Side-chain swaps in a nanobody against PqqA binding protein

The target was bacterial PqqA binding protein: MHDNDIPAIAPLYRFQWEEAQNCYVLLYPEGMIKLNLSAGEILEHCNGKLNINAIIALLQQKYPQANLANDVREFLETAHNNGWLSTEN

The starting nanobody, numbered sequentially along the chain, was: EVQLVESGGGLVQPGRSLTLSCAASGFTVFFYTTGWYRQAPGKQRELVAAIDGDRTDYADSVKGRFTISRDNAKNSIYLQMNSLRPEDTALYYCAARSWSPGSKIYWGQGTQVTVSS

All structures and outcomes here were computed rather than measured, so read every binding effect as a prediction.

1. The first candidate put Phe31→Tyr + Asp52→Trp + Trp99→Tyr into the starting binder, the initial reference, which had no reliable placement on the target. What happened to predicted binding was that it went down. The candidate could not be placed either, so no contacts explained the loss.

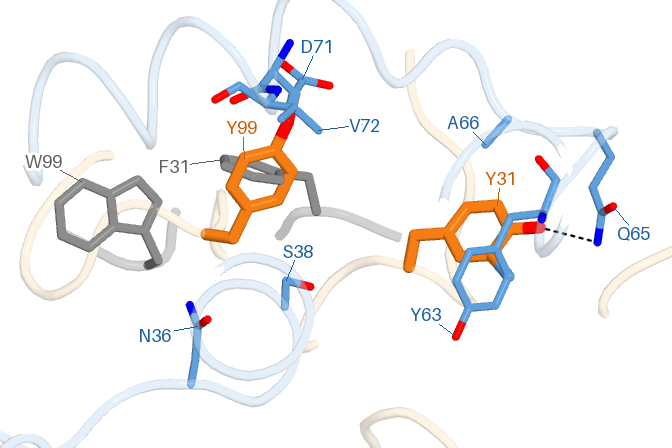
Binder swaps Trp99→Tyr + Phe31→Tyr (old side chains gray, new orange) are shown with target Asn36, Ser38 and Asp71 (blue). Only one of the repeated predictions is pictured each time, with dashes for its possible hydrogen bonds; some don't hold up in repeat predictions, and the text doesn't count them.

2. Phe27→Arg + Phe30→Pro + Asp52→Glu + Asp54→Asn altered CDR1 and CDR2 of the same unplaced binder. The set was worth a look because it impaired modelled binding. No dependable pose emerged, and no single swap could be blamed.

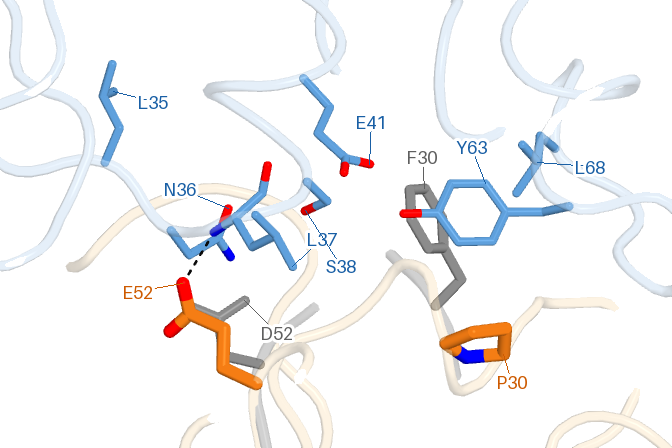
Binder swaps Asp52→Glu + Phe30→Pro are shown with target Asn36, Leu37 and Tyr63.

3. Phe31→Trp + Asp52→Pro + Arg55→Gln in the binder, again at loop positions without established partners, weakened predicted binding. The docking remained too uncertain to suggest why.

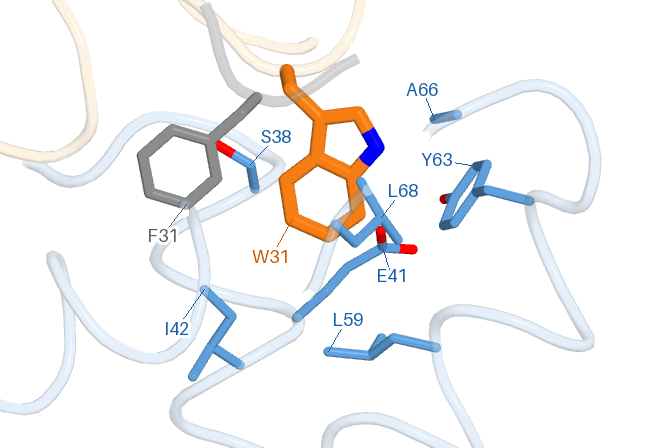
Binder swap Phe31→Trp is shown with target Ser38, Tyr63 and Leu68.

4. Thr33→Asn + Asp52→Leu + Arg55→Thr + Ser98→Trp spanned all three CDRs of the starting binder. With these in place, it underperformed the reference in the predictions and still offered no trustworthy interface to inspect.

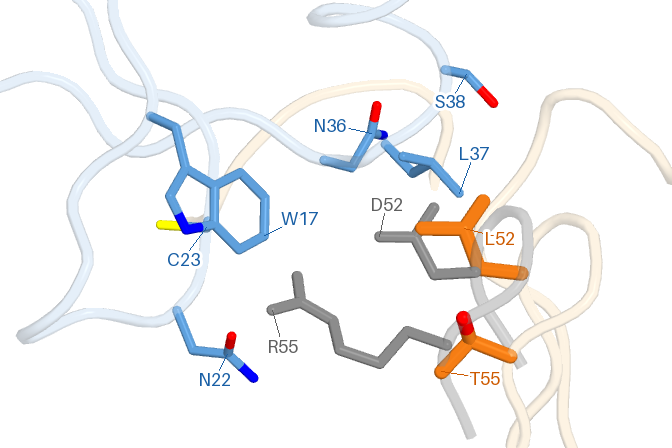
Binder swaps Asp52→Leu + Arg55→Thr are shown with target Trp17, Asn22 and Leu37.

5. Phe27→Arg + Pro101→Ser changed CDR1 and CDR3, where neither old residue had known contacts. Predicted binding rose, and this candidate became the reference. A pose now emerged, with Arg27 forming a salt bridge to target Glu74 and Ser101 hydrogen-bonding backbone to backbone with target Lys34. Proline lacks a backbone NH and restricts loop shape, so its removal may have allowed that pairing, though neither swap was tested alone.

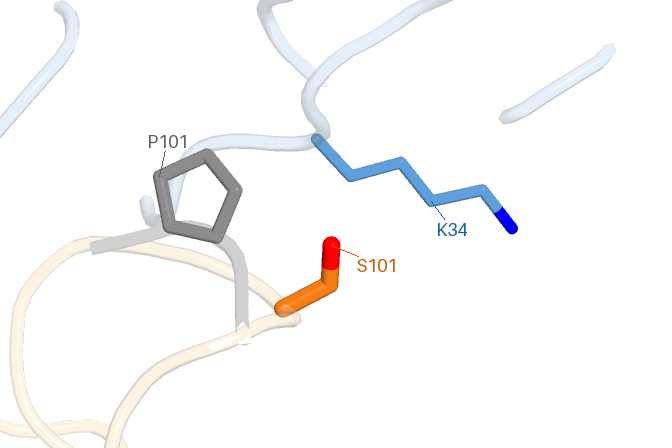
Binder swap Pro101→Ser is shown with target Lys34, the old binder laid onto the new pose.

6. Phe30→Ala removed a CDR1 ring that lay against target Tyr63, Ala66 and Leu68. With it, the binder was predicted to rank below the reference. The pose became uncertain again, suggesting that this version of the interface depended on the ring's hydrophobic contact.

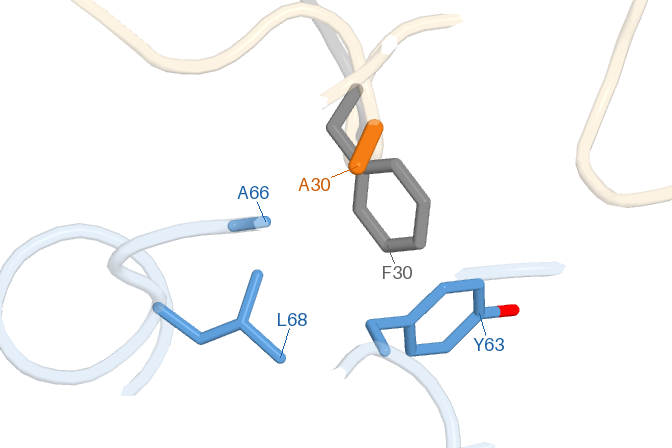
Binder swap Phe30→Ala is shown with target Tyr63, Ala66 and Leu68.

7. Ser98→Gly + Ser100→Thr + Gly102→Leu reworked CDR3. Ser98 had grazed target Asn36, Ser100 had brushed target Ile33, Lys34, Leu35 and Trp84, and Gly102 had no consistent partner. Predicted binding went up, and the swaps were carried forward. The Gly98 backbone hydrogen-bonded to target Asn36, Thr100 settled against target Ile33, Leu35 and Trp84, and Leu102 met target Ile33. Binder Ser101 also gained packing and further hydrogen bonding with target Lys34. Together, the swaps probably covered a hydrophobic patch while drawing the loop closer.

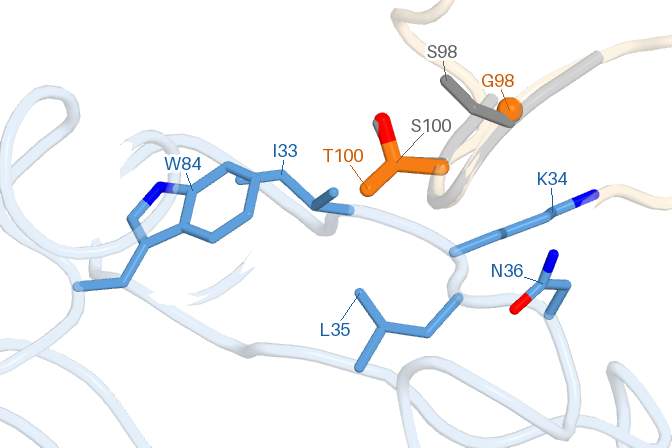
Binder swaps Ser100→Thr + Ser98→Gly are shown with target Ile33, Leu35, Asn36 and Trp84.

8. Thr28→Ser + Thr100→Ser took a methyl group from each position. Thr28 in CDR1 had hydrogen-bonded to target Asp71, while Thr100 had covered target Ile33, Leu35 and Trp84. The pair deserved a look because it hardly moved predicted binding, and the reference stayed. Both serines only skimmed the target, so the contacts did not explain the tie.

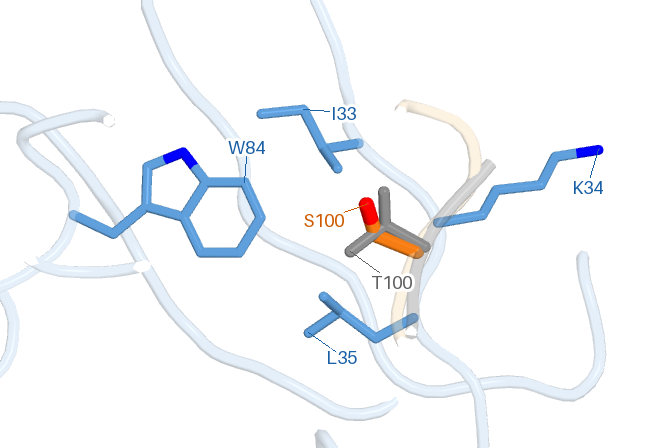
Binder swap Thr100→Ser is shown with target Ile33, Leu35 and Trp84.

9. Thr28→Ser alone in the binder, at the residue bonded to target Asp71, weakened predicted binding. Ser28 lost that bond and only brushed target Ala66 and Asp71. Binder Phe30 lost target Ala66, and binder Trp99 lost target Ser38 and Ile42, although binder Phe31 and Arg55 gained contacts. Threonine may have steadied CDR1, but the preceding tie included the same swap, so any such benefit depended on context.

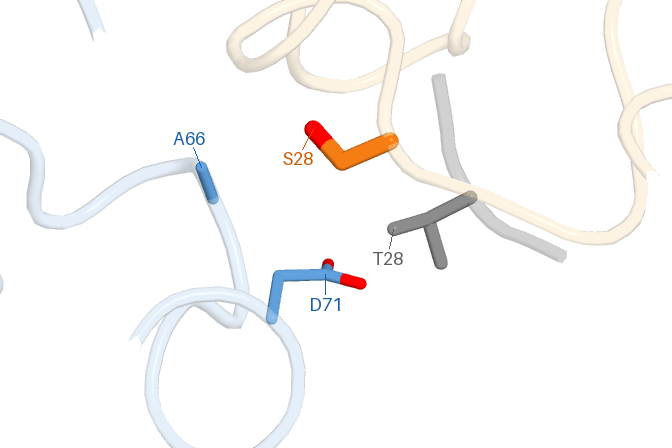
Binder swap Thr28→Ser is shown with target Ala66 and Asp71.

10. Next came Arg27→Met + Phe30→Val + Asp52→Ile + Thr100→Phe. Arg27 had formed salt bridges with target Asp71 and Glu74, and Phe30 had touched target Tyr63 and Ala66. Asp52 had rested on target Asn36 and Leu37, bonding to the latter's backbone, and Thr100 had occupied the hydrophobic patch. With these swaps, the binder was predicted to underperform the reference by a wide margin. No credible pose remained; lost polar bonds and crowding by Phe100 were both plausible causes.

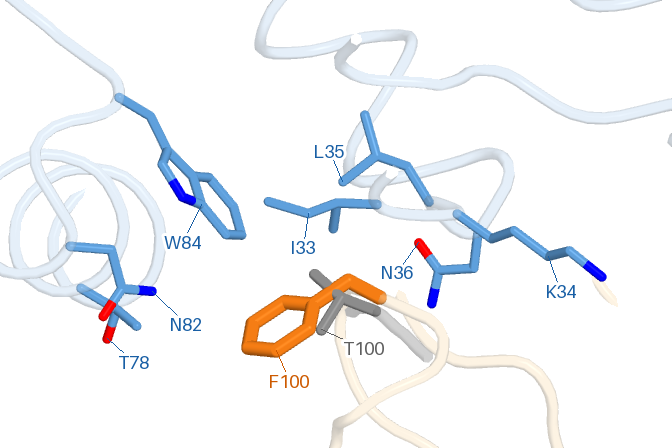
Binder swap Thr100→Phe is shown with target Ile33, Leu35 and Trp84.

11. Tyr32→Arg + Gly53→Ser + Arg55→Lys changed CDR1 and CDR2. Tyr32 and Gly53 had lightly touched target Asn36 and Ser38, respectively, while Arg55 had bonded to the backbone of target Asn22 and leaned on target Leu37. Predicted binding dropped sharply, and the binder could no longer be placed reliably. The lightly contacting residues may have supported loop shape, but the effects could not be separated.

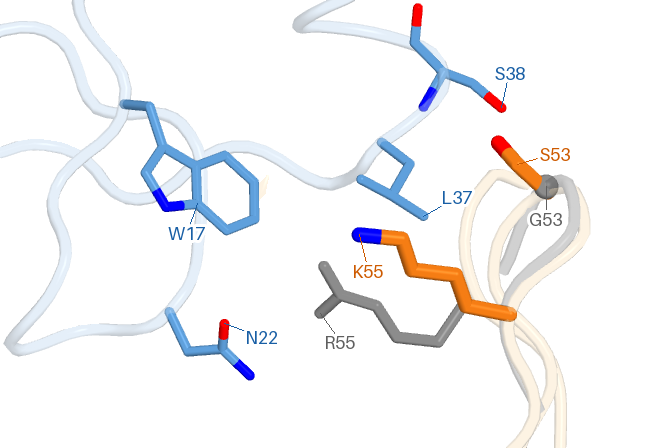
Binder swaps Arg55→Lys + Gly53→Ser are laid onto the earlier design's pose, with target Asn22, Leu37 and Ser38.

12. Arg97→Tyr replaced a CDR3 residue that only grazed target Asn36. With it, the binder was expected to rank far below the reference. Tyr97 found no stable partner, binder Gly98 lost its bond to target Asn36, and binder Trp99 traded target Ser38 and Ile42 for Glu74. Arginine probably mattered indirectly, by holding CDR3 in shape.

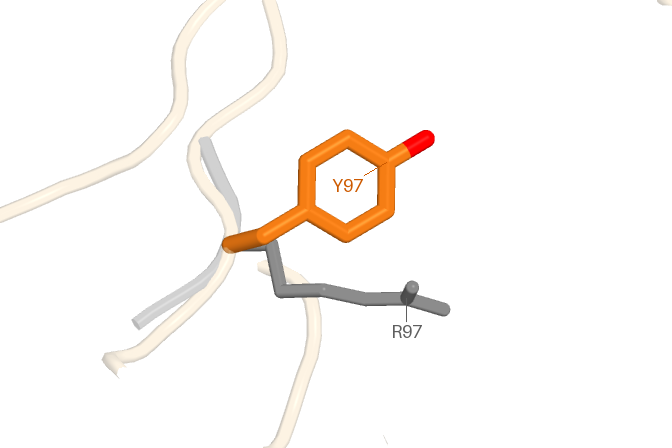
Binder swap Arg97→Tyr is shown with no target residue near enough to draw.

13. Arg55→Leu replaced the CDR2 side chain that reached the target's Asn22 backbone and Leu37. What happened to predicted binding was that it went up, making this the reference. Leu55 gave up the hydrogen bond but stayed against target Leu37. A compact, uncharged side chain may have suited that nonpolar neighbor at a lower desolvation cost.

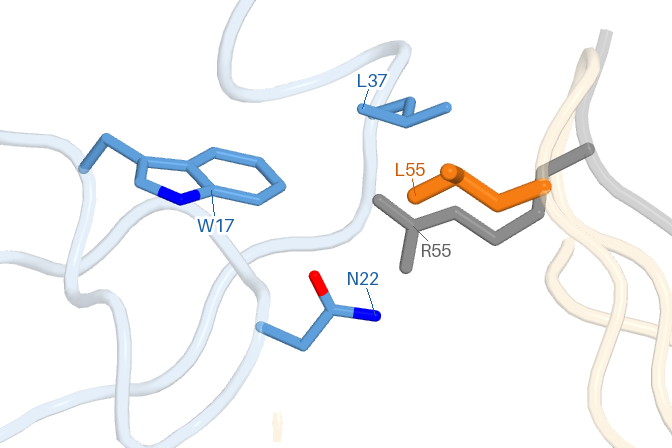
Binder swap Arg55→Leu is shown with target Trp17, Asn22 and Leu37.

14. Arg27→Phe + Phe31→Met + Leu55→Arg + Trp99→Phe included two reversions. Arg27 had paired with target Asp71 and Glu74, and Leu55 had touched target Leu37. Phe31 had contacted target Ser38, Leu68 and Asp71, and Trp99 had covered target Ser38, Ala39, Ile42, Asp71 and Phe75; both backbones had bonded to target Asn36. The set was worth a look because it improved predicted binding, and it became the reference. Met31 kept the old contacts and added a backbone bond to target Ser38, while Phe99 kept all but target Ile42. Arg55 regained target Asn22. The salt bridges disappeared, but binder Thr28 gained hydrogen bonds to target Asn67 and Asp71. Slimmer side chains at binder positions 31 and 99 may have let CDR1 seat more closely, though no swap was isolated.

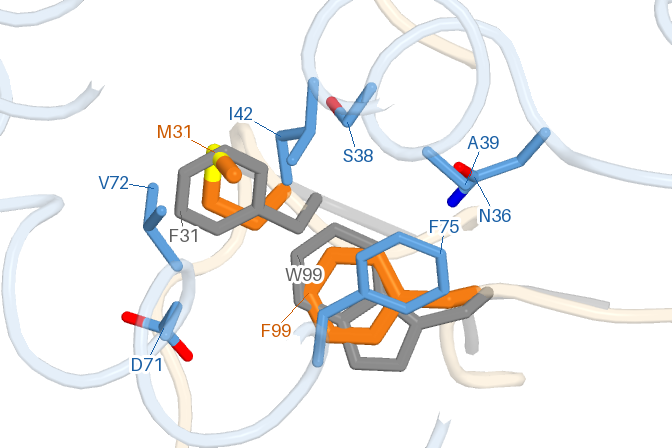
Binder swaps Trp99→Phe + Phe31→Met are shown with target Asn36, Ser38, Asp71 and Phe75.

15. Phe30→Ala came up again, this time with the ring touching target Tyr63 and the backbone bonded to target Ser38. In this binder it strengthened predicted binding and was kept. Ala30 retained the backbone bond, binder Met31 reached target Tyr63, binder Thr33 bonded to target Asn36, and framework Asn72 met target Gln65. Binder Tyr32 and Arg55 lost target Glu74 and Leu37, respectively. Methionine apparently took over the ring's packing role, which could explain why the same swap had hurt earlier.

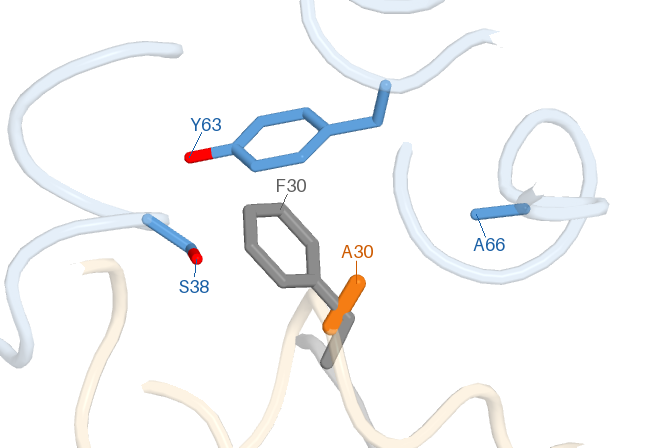
Binder swap Phe30→Ala is shown with target Ser38, Tyr63 and Ala66.

16. Ala30→Phe + Thr33→Pro + Asp52→Glu + Gly98→Val replaced residues hydrogen-bonded to target Ser38, Asn36, Leu37 and Asn36, respectively. With these in place, the binder fell far short of the reference in the predictions. It had no convincing pose, perhaps because added bulk and a rigid proline disrupted that network.

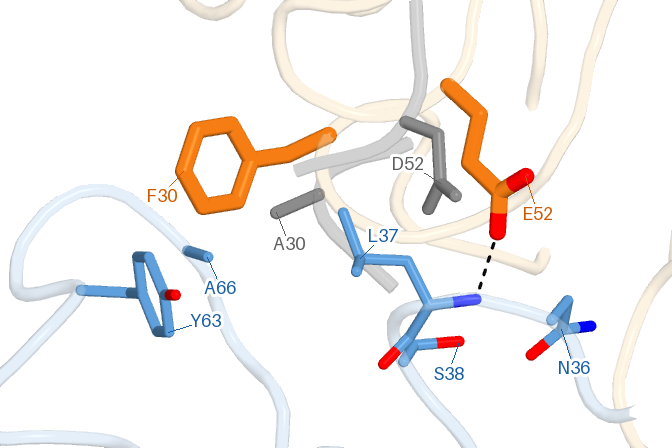
Binder swaps Asp52→Glu + Ala30→Phe are shown with target Asn36, Leu37, Ser38 and Tyr63.

Candidate 15 was the best overall, predicted to bind far better than the start, with a confidently modelled interface: EVQLVESGGGLVQPGRSLTLSCAASGFTVAMYTTGWYRQAPGKQRELVAAIDGDRTDYADSVKGRFTISRDNAKNSIYLQMNSLRPEDTALYYCAARGFTSLSKIYWGQGTQVTVSS

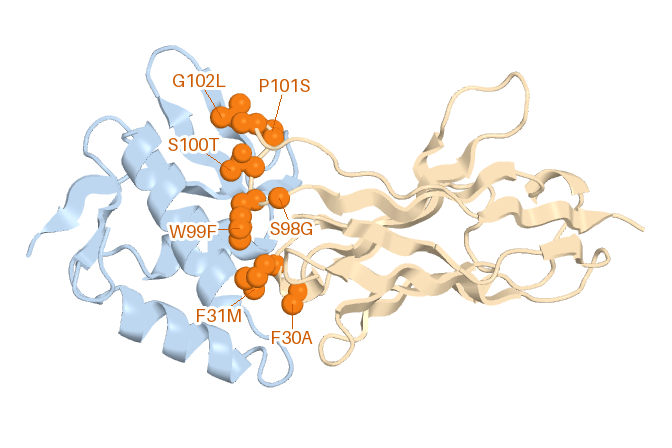
The final complex is shown with the target pale blue, the binder pale orange and side chains differing from the start as orange spheres.

The predictions favored a binder that hydrogen-bonded along target Lys34 to Ser38, using the backbones of its Ala30, Met31, Gly98, Phe99 and Ser101, helped by its polar Thr33 and Asp52. Around that network, they favored moderately sized packing groups: flexible Met31 on target Tyr63 and Leu68, aromatic Phe99 on target Ala39, Ile42 and Phe75, and Thr100 and Leu102 on target Ile33 and Trp84. They also favored keeping binder Thr28 near target Asp71. Binder position 55 accommodated leucine or arginine, and the salt bridges from position 27 were dispensable in the later designs.

The single binder swaps to avoid were Arg97→Tyr, Thr28→Ser, and Phe30→Ala before a neighbor could take over the packing. Replacing binder Asp52 or putting bulky residues at binder positions 98 or 100 always accompanied weaker predicted binding, though only ever alongside other swaps.